# Mutating an antibody Fv against a RelE/ParE family toxin

Target sequence: MKSKSSKDARIQYNQILFYIDLLAKNGTNLPVNITKHLEEDIWELRPGNNRVFYFYYDESQYVLLHHFRKKSQKTPNREIARAKAERDDYIRQKEAEQ

Starting Fv: VH: EVQLVQSGAEVKKPGASVKVSCKASGYTFTGYAIYWVRQAPGQGLEWIGEIKPQNGETNFNEKFKSRATLTVDTSTSTAYLELSSLRSEDTAVYYCARGSYRSYWGQGTLVTVSS VL: DIQMTQSPSSLSASVGDRVTITCKASQNIYNDLAWFQQKPGKAPKGLIYSADLLQSGVPSRFSGSGSGTDFTLTISSLQPEDFATYYCQQYYSNEKTFGQGTKVEIK

Here is the predicted structure of the unmutated complex.
Amino acid sequence: MKSKSSKDARIQYNQILFYIDLLAKNGTNLPVNITKHLEEDIWELRPGNNRVFYFYYDESQYVLLHHFRKKSQKTPNREIARAKAERDDYIRQKEAEQ
Amino acid sequence: EVQLVQSGAEVKKPGASVKVSCKASGYTFTGYAIYWVRQAPGQGLEWIGEIKPQNGETNFNEKFKSRATLTVDTSTSTAYLELSSLRSEDTAVYYCARGSYRSYWGQGTLVTVSS
Amino acid sequence: DIQMTQSPSSLSASVGDRVTITCKASQNIYNDLAWFQQKPGKAPKGLIYSADLLQSGVPSRFSGSGSGTDFTLTISSLQPEDFATYYCQQYYSNEKTFGQGTKVEIK
Repeated sequence: MKSKSSKDARIQYNQILFYIDLLAKNGTNLPVNITKHLEEDIWELRPGNNRVFYFYYDESQYVLLHHFRKKSQKTPNREIARAKAERDDYIRQKEAEQ
Repeated sequence: EVQLVQSGAEVKKPGASVKVSCKASGYTFTGYAIYWVRQAPGQGLEWIGEIKPQNGETNFNEKFKSRATLTVDTSTSTAYLELSSLRSEDTAVYYCARGSYRSYWGQGTLVTVSS
Repeated sequence: DIQMTQSPSSLSASVGDRVTITCKASQNIYNDLAWFQQKPGKAPKGLIYSADLLQSGVPSRFSGSGSGTDFTLTISSLQPEDFATYYCQQYYSNEKTFGQGTKVEIK
């Protein structure tokens, strides 16, 4: 990811952290402008123009997958497909450790 | 413990409507989609549709789209399937299920359509 | 919609046998494939999702494989409690579809 100005990058980082904290405190009981259910068990946090993909693992924890800065209103299908692959890899790793 | 508890059996005449409820417990209701599936006697599983409780978005099997309505009441953690213009072919056990890597199913609701 | 075709429609096997059930999609569904087990008079139970990921609490004798259009459910050593009908389901498209089912009978 090529950085924007250091001030702009810090603002985006702080927005992402704030939304992660909201998720941790409230779960998915948040307005659609903050978090949205996409496909299967894949969700997105919506801090500004950034999107952070996540899923809820084992009824105990939210697992953050990746983020990107969206350039249009629609989340690209390739980003959703990447999130699904990352979830599957996380689950495989966790089940292998146990 | 995740549970999906469905309403009791129904007997209906052709042309009527039926509304089956599915009460969820043991998990965050808005966190997962609810699927509806039916099974006619001696037959396989047939997917009817799904609803996302967070925002009410639905997807349907085209066969049912004109006759099926899916709703949720998040205050009671309950999903509903309403099927209208019933025919004898609609006689089946109707299931709700929670969509996710951990699939949980209701006990089923028998709907019988006969004159 | 996407048609899912299972083979065989039924089979008989002995306790301890390796059992293989196949599922073919009418178009590429990548790995968006689940397997379900249903015993008579009971609701279905999820076994596998994403083609090869076991659901929690499912015995390790169950495994899934495949991608694209061709998928397999394997029971490595059949047990008496595995007598059931098995269904595959694609969830790649908005309109999900099930295969027609495979009945497994114990000899």

The target is a RelE/ParE family toxin from a type II toxin-antitoxin system of Bacillota, or possibly one domain of it. All structures and binding outcomes here come from computation, not measurement. Numbering runs sequentially along each chain and follows no antibody scheme. Binder residues are marked VH or VL, and unmarked residues belong to the target.

The site spans strands, loops and a helix. VH meets the strand residues His37, Trp43 and Tyr57 and an acidic loop bearing Asp58 and Glu59. VL faces Glu40 in another loop, along with the helical residues Lys84, Asp88, Ile91 and Arg92. Each step mutates the best design so far, called the parent, and is compared with it.

## Step 1: VH Thr30→Leu / VL Asp32→Arg

VH Thr30 in CDR-H1 hydrogen-bonds to target Thr28. VL Asp32 in CDR-L1 forms a salt bridge with Lys84 but lies near the like-charged Glu40.

The variant ranks far worse and has no reliable bound model. Leucine lacks the hydrogen-bonding hydroxyl, and arginine may trade repulsion from Glu40 for repulsion from Lys84.

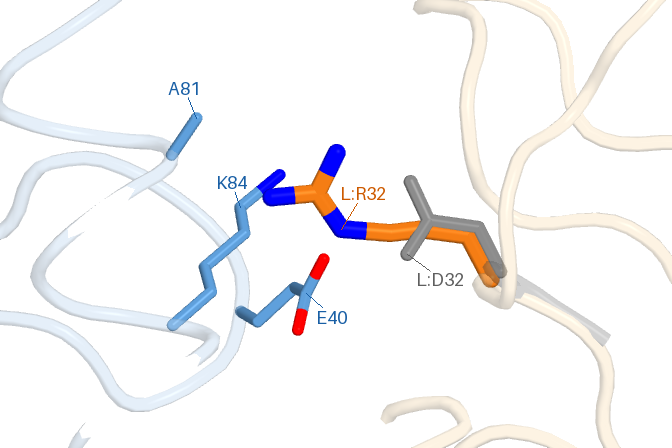
VL Asp32→Arg is laid onto the parent's pose near target Glu40, Ala81 and Lys84, with the old side chain gray, the new one orange and target residues blue. The close-ups each come from a single predicted structure, whose polar contacts are dashed; some don't hold up in repeat predictions, and the text doesn't count them.

## Step 2: VH Thr30→Arg / VH Gly31→Leu / VH Arg98→Lys / VL Asp52→Gly

VH Thr30 hydrogen-bonds to Thr28, and the backbone of VH Gly31 to Trp43. VH Arg98 in CDR-H3 makes a salt bridge with Glu59, as VL Asp52 in CDR-L2 does with Arg92.

This combination comes out far behind in the prediction, and its placement is uncertain. Added bulk in CDR-H1 or removal of the acid facing Arg92 could be responsible.

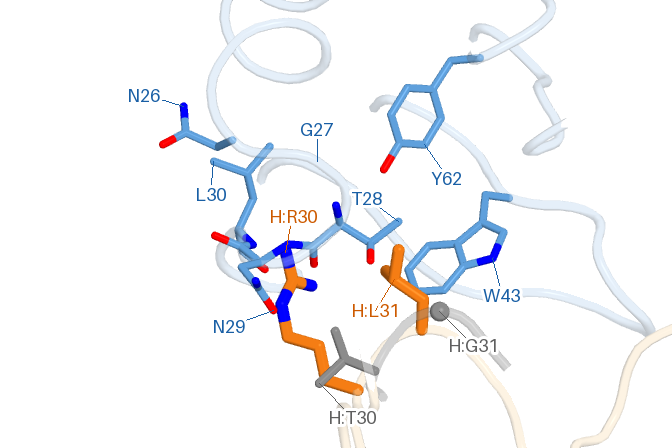
VH Gly31→Leu / VH Thr30→Arg are overlaid on the parent's pose beside target Thr28, Trp43 and Tyr62.

## Step 3: VH Ala33→Arg / VH Arg102→Leu / VL Asp32→Asn / VL Asp52→Glu

VH Ala33 in CDR-H1 grazes His37. The others form salt bridges: VH Arg102 in CDR-H3 with Asp58, VL Asp32 with Lys84, and VL Asp52 with Arg92.

The set is predicted to diminish binding greatly, and no dependable complex emerges. Leucine and asparagine remove paired charges, while arginine may be too large for the alanine's space.

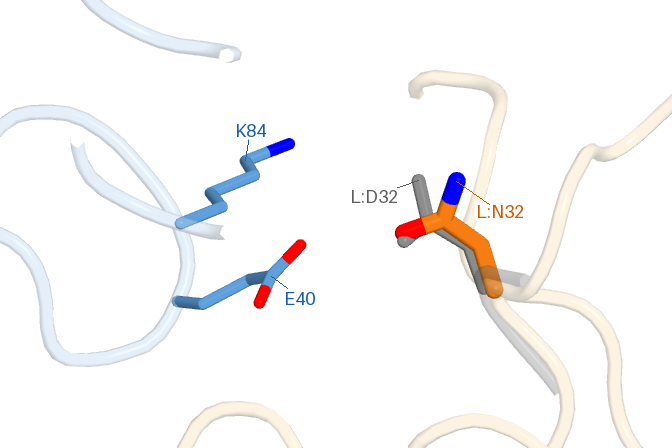
VL Asp32→Asn is superimposed on the parent's pose near target Glu40 and Lys84.

## Step 4: VH Tyr32→Thr

VH Tyr32 in CDR-H1 hydrogen-bonds to Glu59 in the acidic loop.

The mutant underperforms in silico, and its contacts cannot be assigned with confidence. Threonine keeps a hydroxyl but holds it much nearer the backbone, suggesting that this position needs tyrosine's reach or its ring.

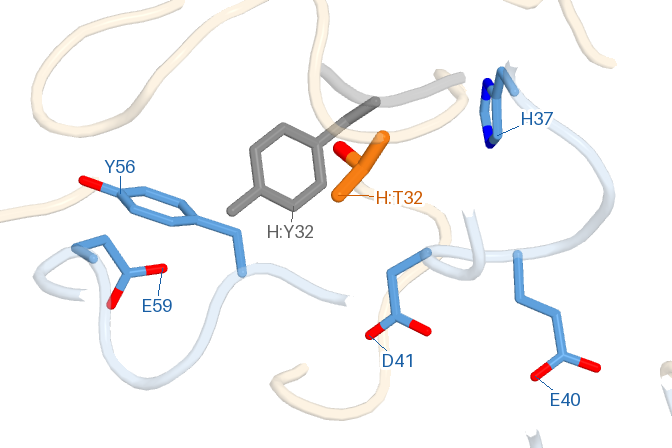
VH Tyr32→Thr appears with target Asp41, Tyr56 and Glu59.

## Step 5: VH Lys52→Ile / VL Asp52→Thr

VH Lys52 in CDR-H2 lies against His37 and hydrogen-bonds to the Leu38 backbone. VL Asp52 pairs with Arg92.

The modelled interaction gets much weaker, leaving the binding mode unresolved. Isoleucine's side chain cannot donate a hydrogen bond and threonine cannot form a salt bridge, so either loss may matter.

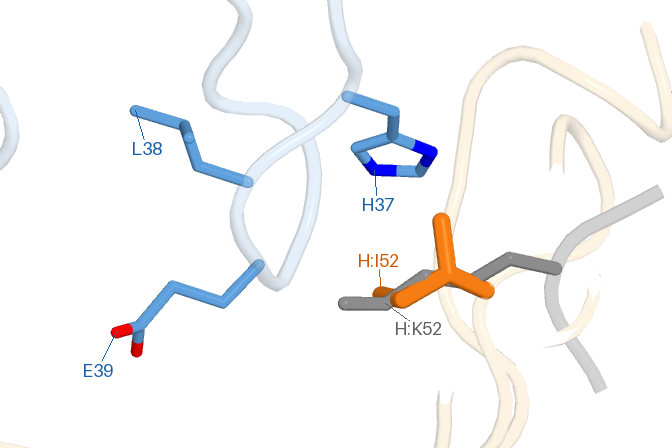
VH Lys52→Ile is shown beside target His37, Leu38 and Glu39.

## Step 6: VH Gln54→Arg / VL Ser50→Gly

VH Gln54 in CDR-H2 rests on Trp43 and hydrogen-bonds to the backbones of Thr35 and His37. VL Ser50 in CDR-L2 hydrogen-bonds to Asp88.

The variant ranks about level with the parent, which is retained. In a shifted pose, the arginine stays on Trp43 and bonds to Asn29 and the backbones of Thr28 and Leu30, while the glycine only brushes Asp88 and Arg92. Glu59 gains hydrogen bonds from VH Thr28 but loses its links to VH Tyr32 and VH Arg98. Gains and losses appear to cancel.

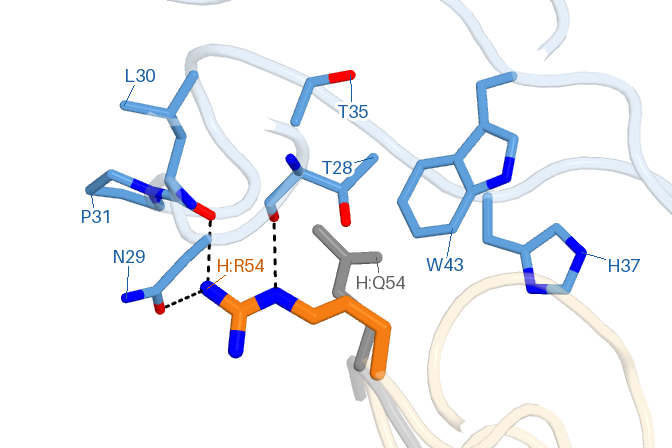
VH Gln54→Arg is drawn among target Thr28, Asn29, Leu30, Thr35, His37 and Trp43.

## Step 7: VH Ala33→Leu / VH Arg98→Asn / VH Tyr101→Ile / VL Asp52→Tyr

VH Ala33 grazes His37, while VH Arg98 and VL Asp52 pair with Glu59 and Arg92, respectively. VH Tyr101 in CDR-H3 sits against Tyr57 and Ile91 and hydrogen-bonds to the Asp58 backbone.

The prediction puts this variant far behind, without a trustworthy structure. Removing salt bridges from both chains along with a well-placed aromatic ring probably strips away too much of the interface.

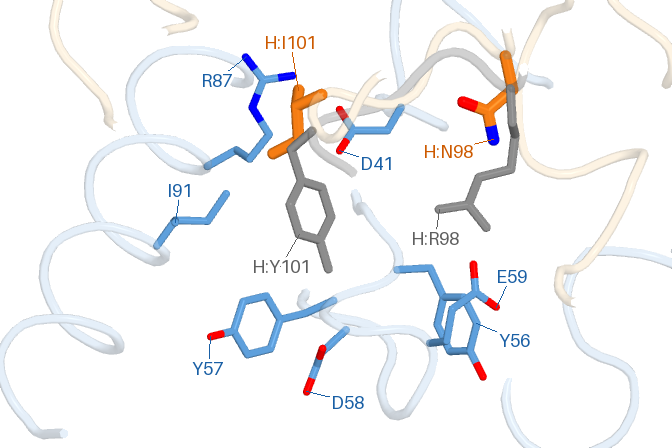
VH Tyr101→Ile / VH Arg98→Asn appear with target Tyr57, Asp58, Glu59 and Ile91.

## Step 8: VH Lys52→Arg / VH Arg98→Glu

VH Lys52 contacts His37 and the Leu38 backbone, and VH Arg98 balances the charge of Glu59.

The pair ranks far worse and yields no convincing pose. Placing glutamate opposite Glu59 is a likely source of repulsion, although arginine's broader tip may also fit poorly where the lysine sits.

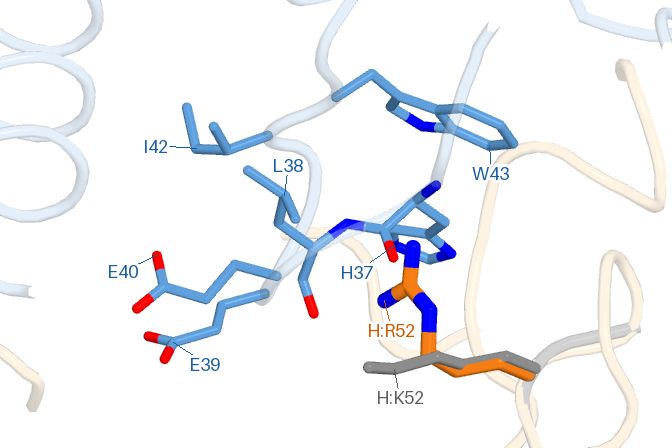
VH Lys52→Arg is laid onto the parent's pose near target His37, Leu38 and Glu40.

## Step 9: VH Tyr27→His / VH Gly31→Ile / VH Tyr101→Trp / VH Arg102→His

In CDR-H1, VH Tyr27 skims Glu59 and the VH Gly31 backbone bonds to Trp43. VH Tyr101 contacts Tyr57, Asp58 and Ile91, and VH Arg102 pairs with Asp58.

Predicted binding falls sharply, and the complex is poorly defined. Mostly neutral histidine is a weak substitute for arginine in a salt bridge, and isoleucine and tryptophan may crowd their sites.

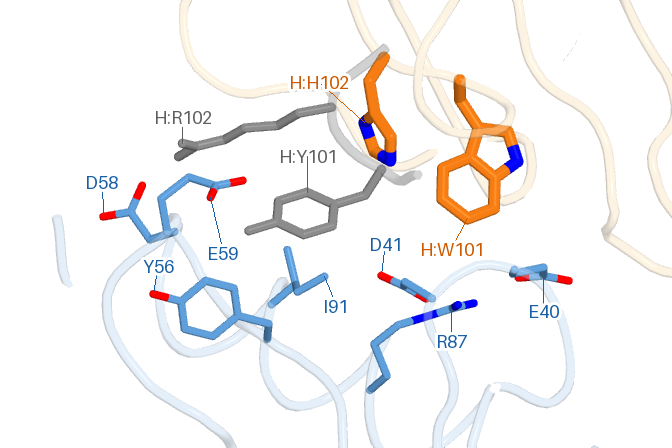
VH Tyr101→Trp / VH Arg102→His are overlaid on the parent's pose near target Asp58, Glu59, Arg87 and Ile91.

## Step 10: VH Ala33→Pro / VL Tyr91→Phe

VH Ala33 makes only glancing contact with His37. VL Tyr91 in CDR-L3 lies against Glu40.

This variant outperforms the parent in silico and replaces it. Proline presses against both His37 and Glu40, while phenylalanine keeps the Glu40 contact and bonds to Lys84 through its backbone. VL Tyr49 gains a hydrogen bond to Glu40, though VH Thr30 loses its bond to Thr28 and VH Tyr101 its hold on Tyr57 and Asp58. Proline may fill a small gap and stiffen CDR-H1, but neither mutation is tested alone.

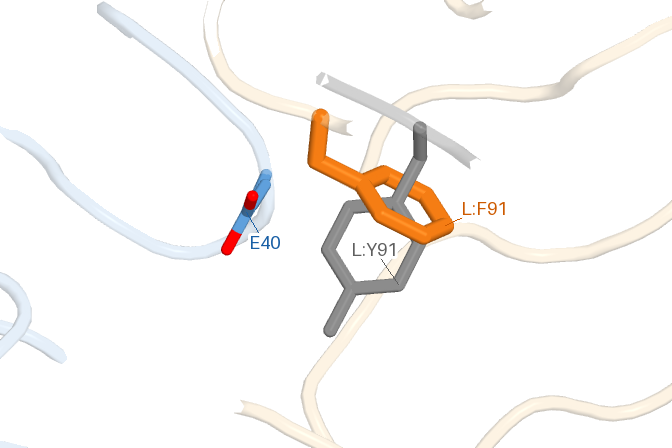
VL Tyr91→Phe is shown with target Glu40.

## Step 11: VH Thr30→Gly / VH Gly31→Asn

VH Thr30 now merely brushes Thr28, His37 and Trp43. VH Gly31 offers its backbone hydrogen bond to Trp43.

The modelled interaction gets stronger, and both mutations are kept. Asparagine preserves the backbone bond, adds hydrogen bonds to Thr28 and Tyr62, and meets Tyr56, while the new glycine contacts little. VH Tyr101 reaches Phe55, but the bonds just gained by VL Tyr49 and VL Phe91 disappear. A small amide plausibly suits these target hydroxyls better than the leucine or isoleucine tried earlier.

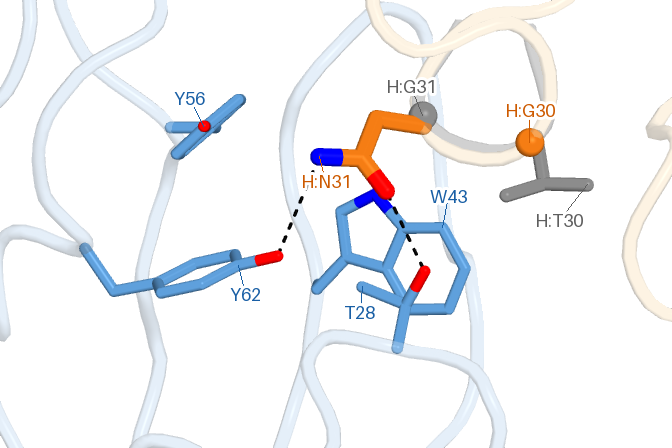
VH Gly31→Asn / VH Thr30→Gly are drawn with target Thr28, Trp43, Tyr56 and Tyr62.

## Step 12: VH Gly30→Ala / VH Arg98→Gln / VH Ser100→Ile / VL Asp32→Gln

In this parent the VH positions make only light contacts: VH Gly30 with Thr28 and Trp43, VH Arg98 with Glu59, and VH Ser100 in CDR-H3 with Asp41. VL Asp32 still pairs with Lys84.

The variant ranks worse. Isoleucine settles against Glu40 and alanine changes little, but VH Gln98 has no lasting contact and VL Gln32 reduces the salt bridge to a hydrogen bond. VH Asn31 also lets go of Tyr56 and Tyr62. These losses seem to outweigh the added packing.

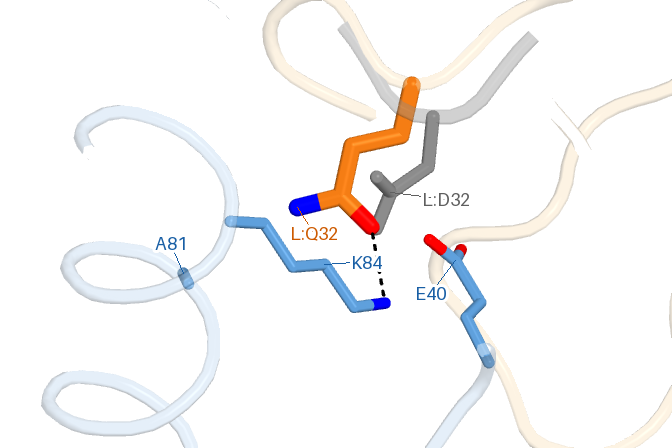
VL Asp32→Gln appears beside target Glu40, Ala81 and Lys84.

## Step 13: VL Leu53→Ile / VL Tyr92→Glu

VL Leu53 in CDR-L2 rests on Asp88 and Arg92 of the helix. VL Tyr92 in CDR-L3 has no consistent target partner.

The prediction is essentially unchanged, so the parent stays. Isoleucine covers the same helical residues, glutamate just reaches Glu39, and VH Tyr101 leaves Phe55. The helix apparently accepts either aliphatic shape.

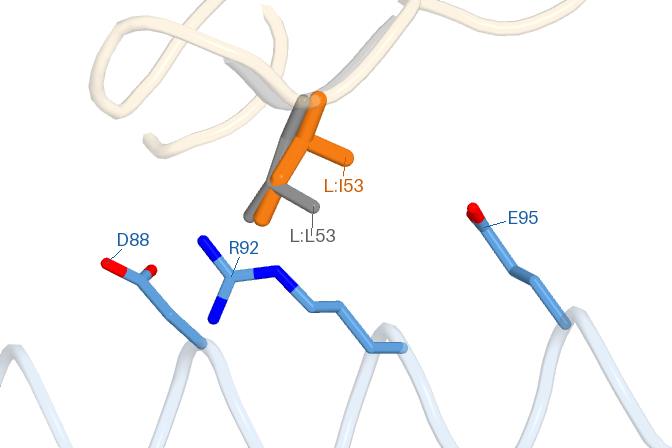
VL Leu53→Ile is shown with target Asp88, Arg92 and Glu95.

## Step 14: VH Gly99→Ile

VH Gly99 in CDR-H3 has only a marginal contact with Glu40.

The mutation is predicted to boost binding and is carried forward. Isoleucine itself makes no persistent contact with the target. However, VH Tyr101 leaves Asp41 and recovers Tyr57 and the Asp58 backbone, and VL Tyr49 again bonds to Glu40. The benefit is probably indirect: replacing flexible glycine with a branched residue may hold the loop in a shape that positions its neighbours well.

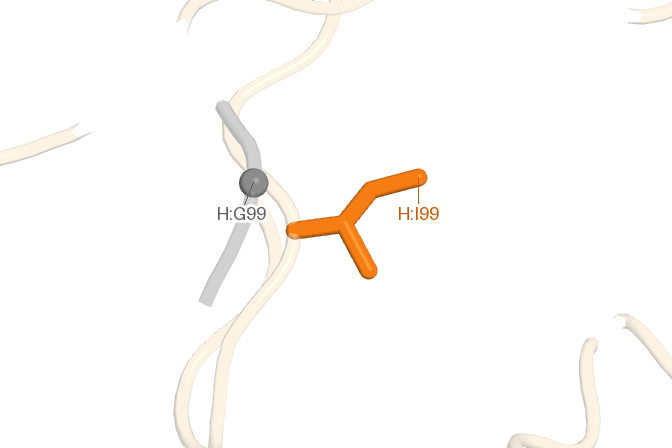
VH Gly99→Ile is shown with no target residue near enough to draw.

## Step 15: VH Tyr27→Glu / VH Lys52→Phe

VH Tyr27 now lies against Glu59. VH Lys52 retains its His37 packing and its bond to the Leu38 backbone.

The variant underperforms by a wide margin in silico. Phenylalanine keeps the packing but loses the bond, and glutamate scarcely meets Glu59. VH Arg98 regains its salt bridge, yet CDR-H1 loses contacts with His37, Glu59 and Tyr62. Charge repulsion and the missing hydrogen-bond donor are both plausible causes.

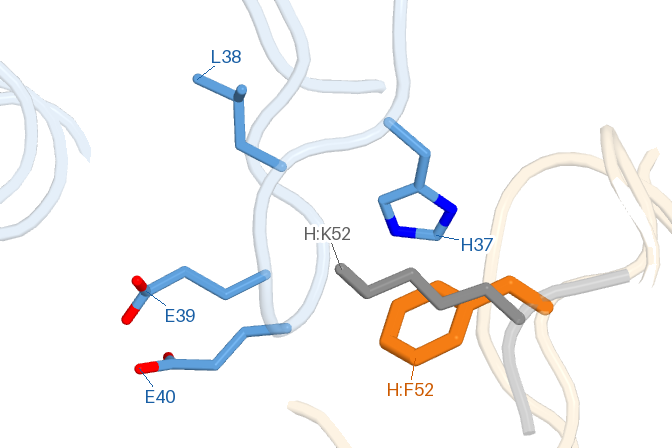
VH Lys52→Phe is drawn near target His37, Leu38, Glu39 and Glu40.

## Step 16: VL Tyr49→Asp

VL Tyr49, a framework residue, hydrogen-bonds to Glu40.

With this mutation alone, the modelled interaction gets much weaker. Aspartate finds no stable partner on the target. It is probably too short to replace tyrosine, and its charge is ill suited to Glu40. Losing the ring may also disturb packing within the Fv.

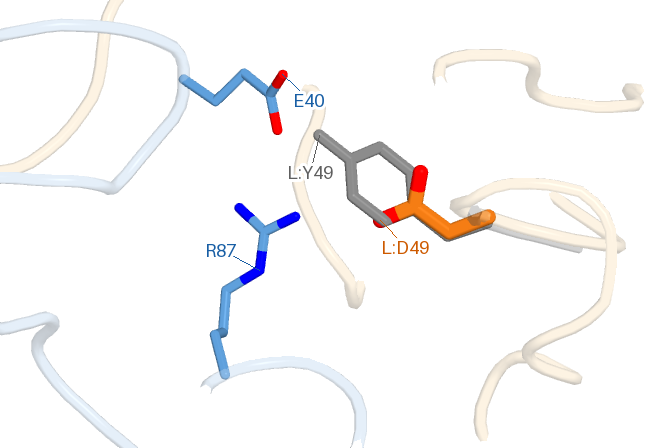
VL Tyr49→Asp appears with target Glu40 and Arg87.

## Step 17: VH Asn55→Met / VH Ser100→Thr / VL Tyr30→Val / VL Asp32→Tyr

VH Asn55 in CDR-H2 and VL Tyr30 in CDR-L1 lack regular target contacts, and VH Ser100 grazes Asp41. VL Asp32 pairs with Lys84 while sitting close to Glu40.

The variant comes out ahead in the prediction and becomes the parent. Methionine finds the hydrophobic Val32, and the new tyrosine lies along Lys84, while threonine and valine add no contacts. Tyrosine may relieve repulsion from Glu40 while offering a packing surface that arginine, asparagine and glutamine do not match. Its share of the gain cannot be separated from the others.

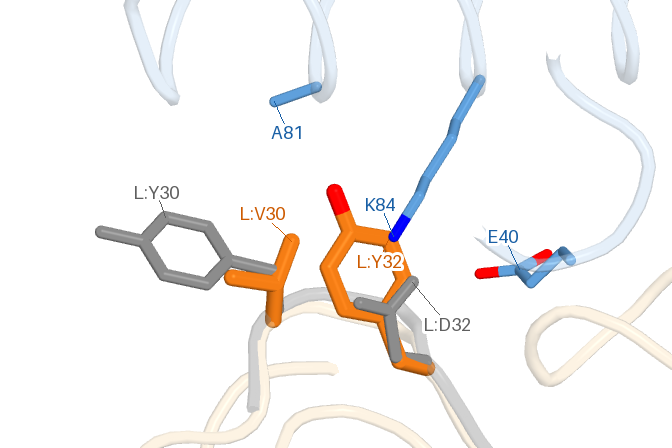
VL Asp32→Tyr / VL Tyr30→Val are shown with target Glu40, Ala81 and Lys84.

## The resulting design

The step 17 variant is the best overall and ranks far better than the start, with a confidently predicted interface. Its VH carries Thr30→Gly / Gly31→Asn / Ala33→Pro / Asn55→Met / Gly99→Ile / Ser100→Thr, and its VL carries Tyr30→Val / Asp32→Tyr / Tyr91→Phe.

Final Fv: VH: EVQLVQSGAEVKKPGASVKVSCKASGYTFGNYPIYWVRQAPGQGLEWIGEIKPQMGETNFNEKFKSRATLTVDTSTSTAYLELSSLRSEDTAVYYCARITYRSYWGQGTLVTVSS VL: DIQMTQSPSSLSASVGDRVTITCKASQNIVNYLAWFQQKPGKAPKGLIYSADLLQSGVPSRFSGSGSGTDFTLTISSLQPEDFATYYCQQFYSNEKTFGQGTKVEIK

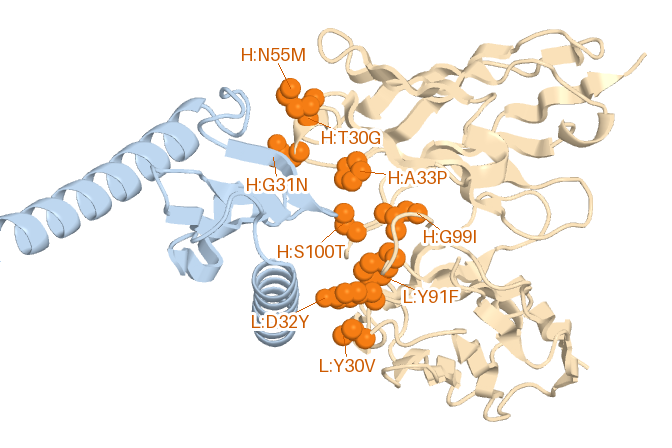
The whole final complex is shown with the target pale blue, the binder pale orange and side chains that differ from the start as orange spheres.

## What this target wants from a binder

At the acidic loop, the predictions favor positive charges and tyrosines. VH Arg98 pairs with Glu59, VH Arg102 pairs with Asp58 and the helical Glu95, VH Tyr32 reaches Glu59, and VH Tyr101 spans Tyr57 and Ile91. Around His37 and Trp43, they favor hydrogen-bond donors at VH Asn31, VH Lys52 and VH Gln54, flanked by nonpolar packing from VH Pro33 and VH Met55.

Near Glu40 and Lys84, the preferred design uses neutral aromatics: VL Tyr32, VL Tyr49 and VL Phe91. Further along the helix, it keeps VL Ser50 for Asp88, VL Asp52 for Arg92 and an aliphatic residue at VL position 53.

The clearest evidence comes from single mutations, which support VH Tyr32, VL Tyr49 and the apparently loop-shaping VH Ile99. Other preferences are inferred from combinations. The predictions disfavor shortening those tyrosines or adding acids opposite Glu40 or Glu59, and every variant that replaces VH Lys52, VH Tyr101, either CDR-H3 arginine or VL Asp52 ranks worse.